A leucine on a helix of the target, a bacterial DNA-binding transcriptional regulator of the ArsR family, is the landmark of this site: framework and loop residues of the starting nanobody (VHH) gather around it. All structures and changes in binding described here are computational predictions rather than experimental observations.

Target sequence: MPDREGHPEADEIELGAVLSALADPLRRRVVRELALAPADTARTCSSFALPVSKATVTHHFRALREAGLIRQVDRGNSRAATLRRADLERRFPGLLALLAAEGETAGRDGKRDGKGDGERGGKGDGNGG

Starting nanobody: ELQLVESGGGLVQAGGSLTVSCAASGRTFGIPLMGWSRQAPGKERELVAVIFKDGATAYADTVKGRFTISRDNAKNTLYLQMNSLKPEDTAMYYCAAVEKGEGDLVYWGQGTQVTVSG

Modelled complex:
Amino acid sequence: MPDREGHPEADEIELGAVLSALADPLRRRVVRELALAPADTARTCSSFALPVSKATVTHHFRALREAGLIRQVDRGNSRAATLRRADLERRFPGLLALLAAEGETAGRDGKRDGKGDGERGGKGDGNGG
Amino acid sequence: ELQLVESGGGLVQAGGSLTVSCAASGRTFGIPLMGWSRQAPGKERELVAVIFKDGATAYADTVKGRFTISRDNAKNTLYLQMNSLKPEDTAMYYCAAVEKGEGDLVYWGQGTQVTVSG
């Protein structure tokens, strides 16, 4: 039975609910950032700087919490979210790695991915001899 | 190392059906999870369906009831049967596989284009 805050027990986490919660790209971003962070990283909802209203942020985190992707703990003036990494790895081996890789947006500032932009070699071209 | 090759994409009319497949080759042991993602023009890649080695499956809400994922573990081949196709399903479809190890490794195929007209 879920606790009062809507955290399902590990054995109550349903794969379909997890996938449905991740249909939204902002929820995927939250999970991906936590998955790529060190284990046990805890972050407040506002620290993700999601470009939506406060009410919408609250809704997104509730969806993630109720699906069993994150655990939220009230710490006075803030709520810290952590990824339920151990539960998810035990129940769904490999899922977190897939979700982390899925967030492959051609992130500009991860500019490693700028291969499609063309090349940098302009300098050597003058050898038309 | 593990290689994934998708096939079966093509042009299909709305309401039609199509099956795409993904052949895994190379080092193919220890694949606990395979799945399909898709990327439509101008949109982020999204996970469509996953299947575990034990047969458990899950689907994105947008395809649930219309798409069926399956895998043949003996042939290391993954399938996605797509029925009742809609223009919104137009995308490049990518096969993914996770190899369990000290750090999980995710492999992607090159993609196969599905275009739904009408």
């Amino acid at each position: 039975m879920p606790d009062r805050e809507g955290h399902p027990e590990a054995d109550e986490i349903e794969l379909g609910a997890v996938l449905s919660a991740l249909a939204d790209p902002l929820r995927r971003r939250v999970v991906r950032e936590l998955a790529l962070a060190p284990a046990d990283t805890a972050r407040t909802c506002s620290s993700f700087a999601l470009p939506v209203s406060k009410a919408t942020v609250t809704h997104h985190f509730r969806a993630l919490r109720e699906a069993g992707l994150i655990r939220q703990v009230d710490r006075g003036n803030s709520r810290a979210a952590t990824l339920r990494r151990a539960d998810l790895e035990r129940r769904f081996p490999g899922l977190l790695a897939l979700l982390a890789a899925e967030g492959e947006t051609a992130g500009r500032d991860g500019k490693r991915d700028g291969k499609g932009d063309g090349e940098r070699g302009g300098k050597g071209d003058g050898n038309g001899g | 190392e593990l290689q994934l090759v998708e096939s079966g994409g093509g042009l299909v009319q709305a309401g039609g059906s199509l099956t795409v497949s993904c052949a895994a080759s190379g080092r193919t042991f220890g694949i606990p999870l395979m799945g399909w993602s898709r990327q439509a023009p101008g949109k982020e890649r999204e996970l469509v369906a996953v299947i575990f080695k034990d047969g458990a499956t899950a689907y994105a809400d947008t395809v649930k009831g219309r798409f069926t994922i399956s895998r043949d573990n003996a042939k290391n081949t993954l399938y996605l049967q797509m029925n009742s196709l809609k223009p919104e399903d137009t995308a490049m479809y990518y096969c993914a596989a996770v190899e369990k190890g000290e750090g999980d490794l995710v492999y992607w195929g090159q993609g196969t284009q599905v275009t739904v007209s009408g």

Numbering runs sequentially along each chain, not by an antibody scheme. That leucine is the target's L98, in a helical stretch with L95, A97, A101 and E102. Just before it come E89 and a loop of F92, P93 and G94, while another target helix contributes L15, L19 and S20. Each trial mutates the current lead, initially the starting nanobody.

## Trial 1: V106M

V106M, in CDR3, reduces predicted binding. The valine rests against the target's A97, L98 and A101, whereas the methionine variant cannot be placed reliably. A longer side chain may fit poorly so close to the helix.

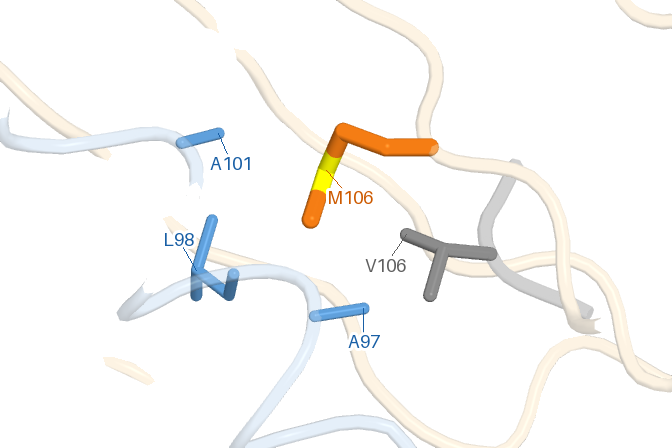
V106M is shown with the old side chain in gray, the new one in orange, and target residues A97, L98 and A101 in blue. The close-ups each come from a single predicted structure, whose polar contacts are dashed; the discussion ignores those that don't recur across predictions.

## Trial 2: L33Y

The CDR1 mutation L33Y underperforms in silico. Leucine nestles against the target's G94, L95 and L98. With tyrosine the binding geometry is uncertain, possibly because this nonpolar spot cannot accommodate a large ring with a polar tip.

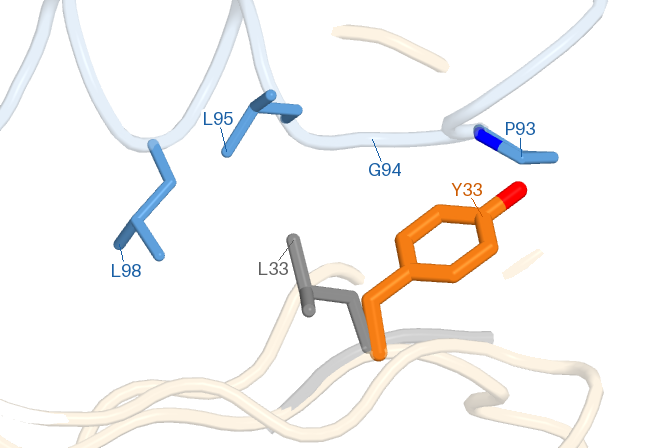
L33Y is laid onto the earlier design's pose, beside target residues P93, G94, L95 and L98.

## Trial 3: D104Y

With D104Y, in CDR3, predicted affinity rises sharply, and the variant becomes the current lead. The aspartate touches the target's A97 but holds a negative charge near the equally negative E89. Tyrosine instead hydrogen-bonds to E89 and to the backbone of G94, and lies against E89, P93, G94 and A97. The gain probably combines relief of charge repulsion with better packing and new hydrogen bonds.

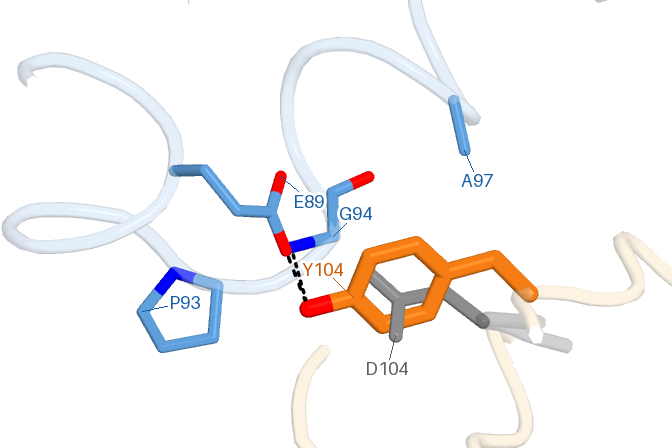
D104Y appears with target residues E89, P93, G94 and A97.

## Trial 4: Y104L

Y104L, at the same position, greatly reduces predicted binding, so tyrosine stays. Leucine retains only the contact with the target's A97. The nanobody shifts, and its L33 and V98 both lose touch with the target's L98. Since leucine is also uncharged, tyrosine seems to offer more than the removal of a charge, most likely through its ring and hydroxyl.

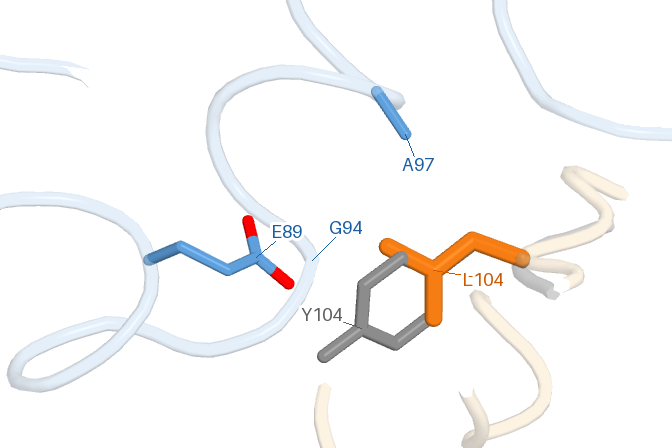
Y104L is shown with target residues E89, G94 and A97, the old binder laid onto the new pose.

## Trial 5: F52D

Predicted affinity falls with F52D, in CDR2. Phenylalanine covers a hydrophobic patch formed by the target's L15, F92 and P93, while aspartate finds no lasting partner. The nanobody moves, and its L33 parts from the target's G94. A short, charged side chain appears ill suited to this patch.

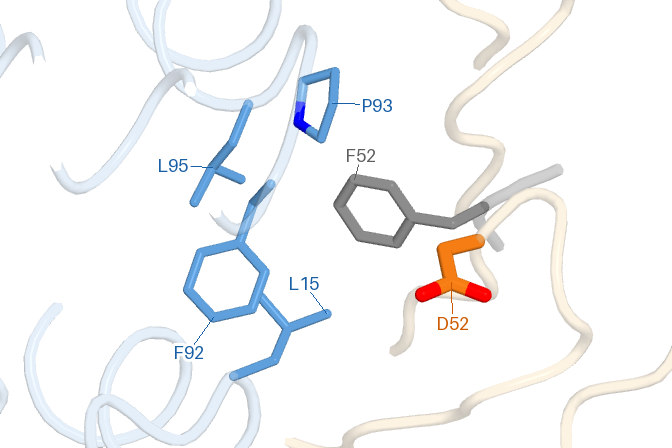
F52D is drawn beside target residues L15, F92, P93 and L95.

## Trial 6: F52N

F52N underperforms the current lead in silico. Asparagine keeps none of phenylalanine's contacts, and again the binder repositions and its L33 leaves the target's G94. Because asparagine is neutral, loss of the nonpolar ring is a likelier explanation for both results than charge alone.

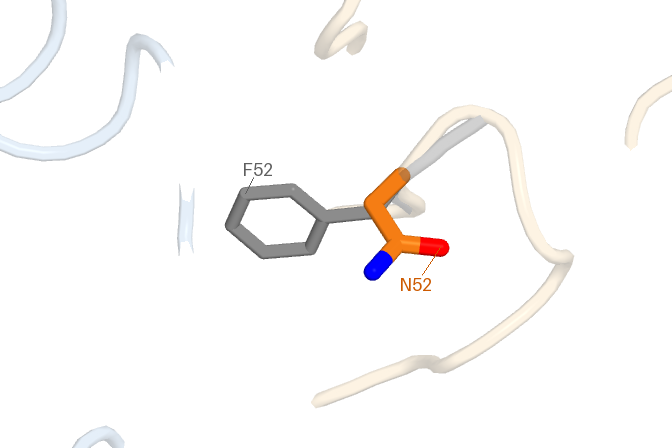
F52N is shown with the old binder laid onto the new pose and no target residue near enough to draw.

## Trial 7: A96F

A96F, at the base of CDR3, makes predicted affinity fall steeply. Alanine only grazes the target's L98, and the phenylalanine variant yields no dependable model of the complex. A rigid, bulky ring may simply not fit here, since a light contact need not mean there is a cavity to fill.

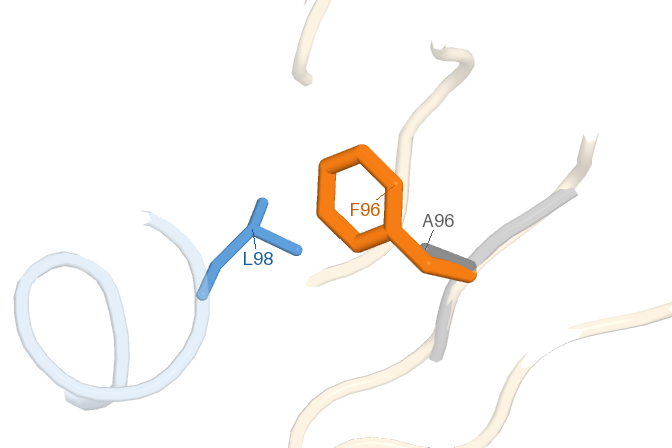
A96F is overlaid on the earlier design's pose, next to target residue L98.

## Trial 8: P32Y

Predicted binding is reduced by P32Y, in CDR1. Proline and tyrosine both lean on the target's P93. Elsewhere, the binder's R45 gains a backbone hydrogen bond to the target's R28, and the binder's L47 replaces its A58 against the target's L19. These exchanges do not readily explain the decline.

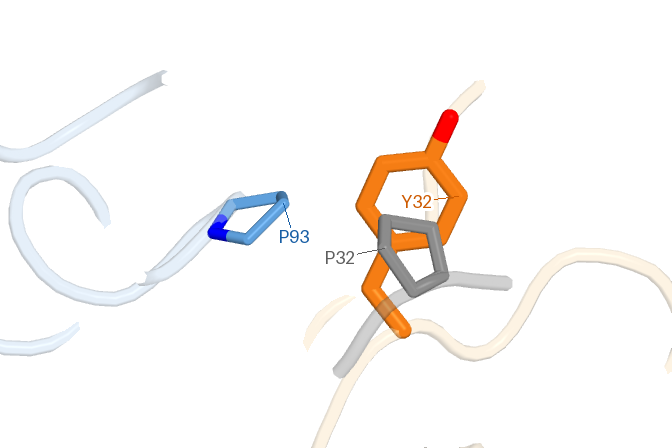
P32Y appears beside target residue P93.

## Trial 9: A56L

The CDR2 mutation A56L outperforms the current lead in silico and is carried forward alongside D104Y. Alanine scarcely reaches the target's L15, but leucine packs against both L15 and F92. The longer nonpolar side chain probably buries more of the patch that the binder's F52 already occupies.

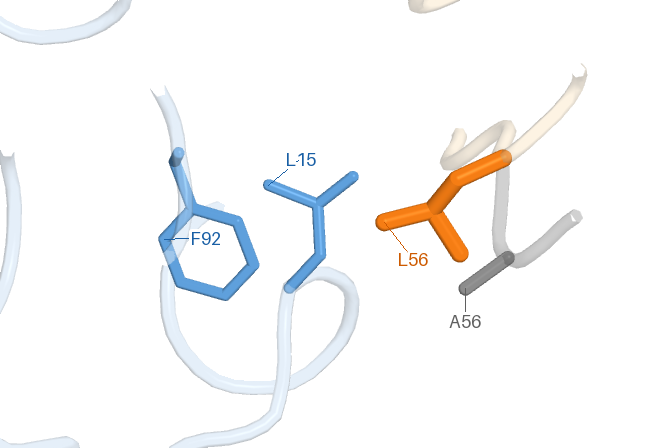
A56L is shown with target residues L15 and F92.

## Trial 10: P32V

P32V, in CDR1, leaves predicted binding essentially unchanged and is not kept. In the current lead, proline only brushes the target's P93, and valine does the same. This seems to be a peripheral position where one compact residue can stand in for another.

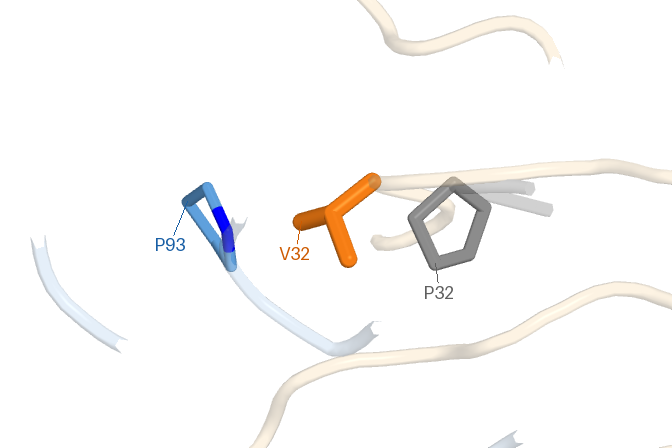
P32V is drawn next to target residue P93.

## Trial 11: D54G

With D54G, in CDR2, predicted affinity stays about level, and the current lead keeps its aspartate. Neither residue engages the target consistently. The binder shifts and its E46 loses a backbone hydrogen bond to the target's E102, apparently at little net cost.

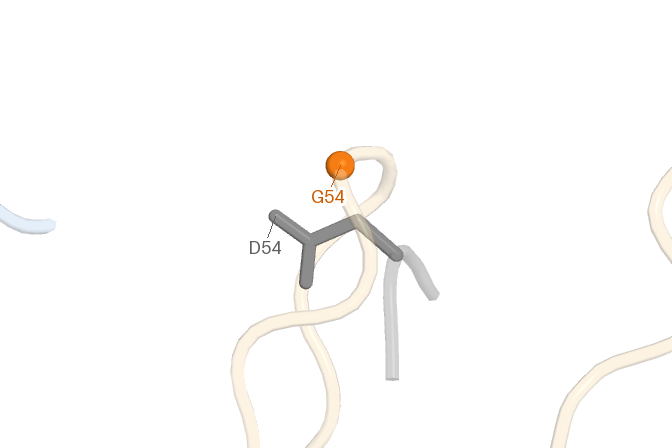
D54G is shown with no target residue close enough to include.

## Trial 12: F52W

F52W, in CDR2, lowers predicted affinity. Tryptophan still covers the target's L15, F92 and P93 and adds a hydrogen bond to the P93 backbone, while the binder's W108 reaches the target's T105. However, the binder's L33 loses the target's L95, and its Y104 loses P93. The larger ring may disturb neighboring packing that is worth more than the additions.

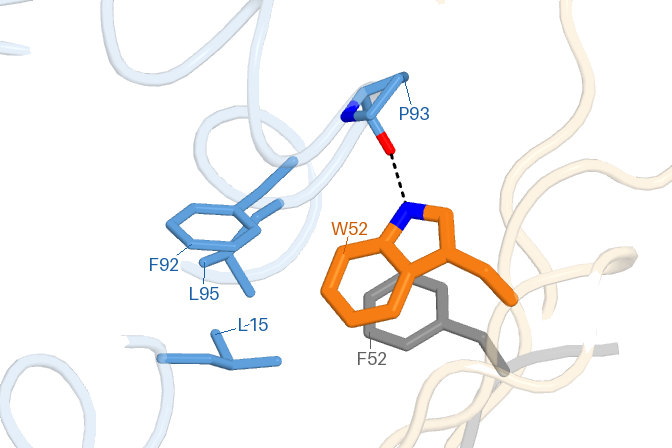
F52W appears among target residues L15, F92, P93 and L95.

## Trial 13: Y59I

Predicted binding is about the same after Y59I, in CDR2, so the current lead stands. Both side chains merely skim the target's L19, which suggests that neither contributes much. The binder's L47 gains a contact with L19, without evident benefit.

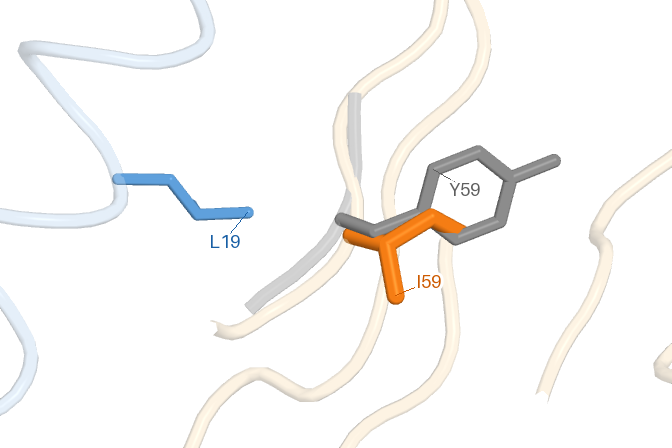
Y59I is shown beside target residue L19.

## Trial 14: F52H

The CDR2 mutation F52H underperforms by a wide margin in silico. Histidine holds on to the target's F92 but gives up L15 and P93, so a smaller, more polar ring seems a poor substitute. The contacts do not explain why it costs more than aspartate or asparagine did in the earlier lead.

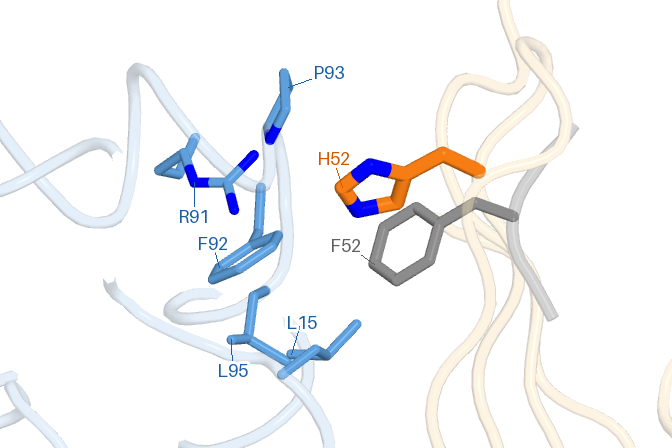
F52H is drawn with target residues L15, R91, F92, P93 and L95.

## Trial 15: A96K

A96K, in CDR3, makes little difference to predicted affinity and is not adopted. Where alanine hardly meets the target's L98, lysine lies along L98 and E102 and forms a salt bridge with the latter. Meanwhile, E102 loses its contact with the binder's R45 and its hydrogen bonds to the backbone of the binder's E46 and L47. Flexible lysine may fit where phenylalanine does not, but its gains seem to be cancelled by what it displaces.

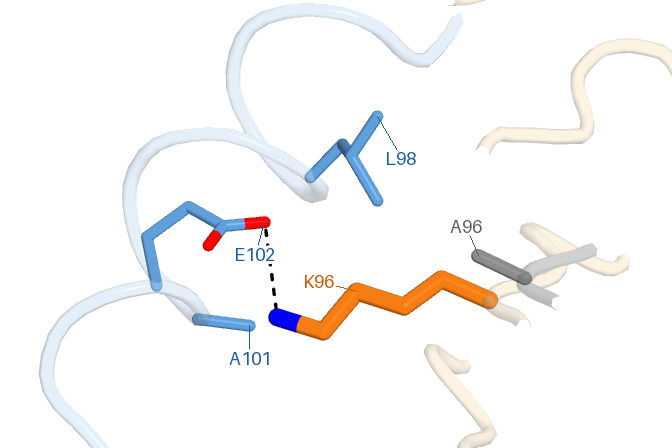
A96K appears with target residues L98, A101 and E102.

## Trial 16: V50Y

With V50Y, in CDR2, predicted binding is greatly reduced. Valine sits against the target's L15, whereas tyrosine meets L98 in a shifted complex. The binder's L33 and L47 lose their packing with the target's G94 and L98 respectively, and its E46 loses the backbone hydrogen bond to E102. The bulky ring probably pushes the surfaces out of register.

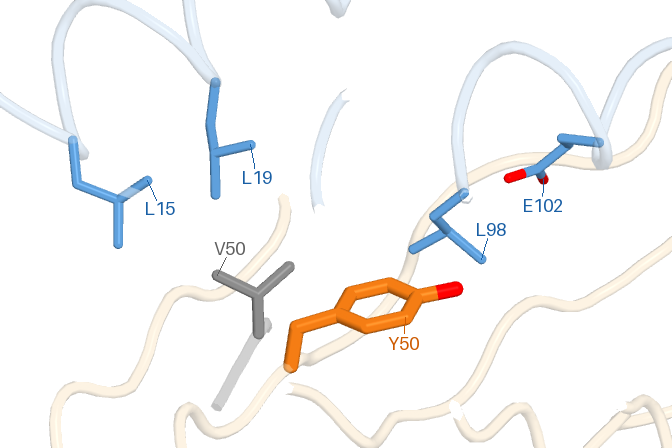
V50Y is shown among target residues L15, L19, L98 and E102.

## Trial 17: L33K

L33K, in CDR1, brings a large fall in predicted affinity. Leucine fits against the target's G94, L95 and L98, but no trustworthy arrangement emerges for the lysine variant. Burying a charge on this nonpolar surface would be costly, and together with the tyrosine result this suggests a need for a medium-sized hydrophobic residue.

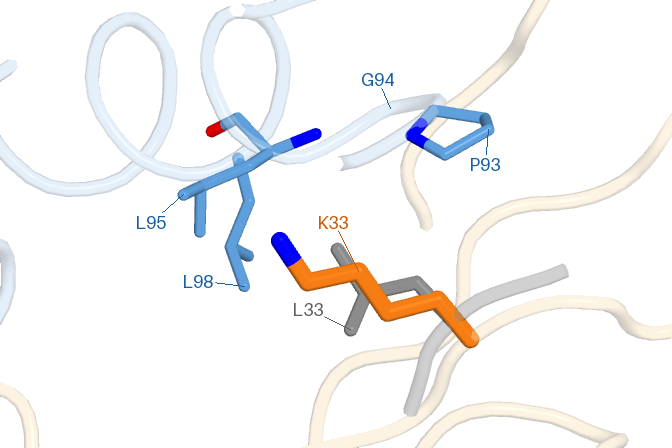
L33K is laid onto the earlier design's pose, with target residues P93, G94, L95 and L98.

## The final design and what the target wants

The best design overall is D104Y/A56L, whose predicted binding is greatly improved over the start.

Final nanobody: ELQLVESGGGLVQAGGSLTVSCAASGRTFGIPLMGWSRQAPGKERELVAVIFKDGLTAYADTVKGRFTISRDNAKNTLYLQMNSLKPEDTAMYYCAAVEKGEGYLVYWGQGTQVTVSG

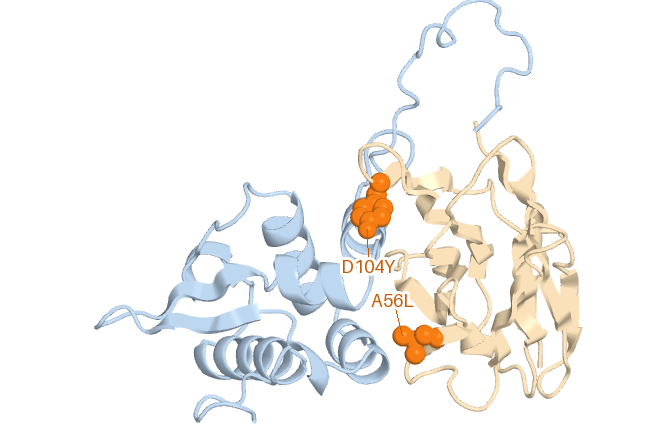
The whole final complex is shown with the target in pale blue, the binder in pale orange, and the side chains changed by D104Y/A56L as orange spheres.

The predictions favor a closely fitted hydrophobic face bordered by polar contacts. At binder position 104 they favor tyrosine, which can lie along the target's P93 and G94 while hydrogen-bonding to E89. Over the target's L15 and F92, they favor phenylalanine at 52 and leucine at 56, with a compact valine at 50 beside L15. Against the helix bearing L98, leucine at 33 and valine at 106 are preferred to the alternatives tried.

The modelled interface also relies on binder residues that these trials leave untested. L47, V98 and W108 surround the target's L98, S37 and the backbone of E46 and L47 hydrogen-bond to its E102, and E44 and D61 pair with its R28 and S20 respectively.

The predictions argue against a negative charge near the target's E89, against polar or charged replacements at binder positions 33 and 52, and against larger aromatic residues at 32, 33, 50, 52 and 96. P32V, D54G, Y59I and A96K are tolerated but bring no predicted gain. Added bulk appears to pay only where it reaches more of the target without dislodging the contacts already there.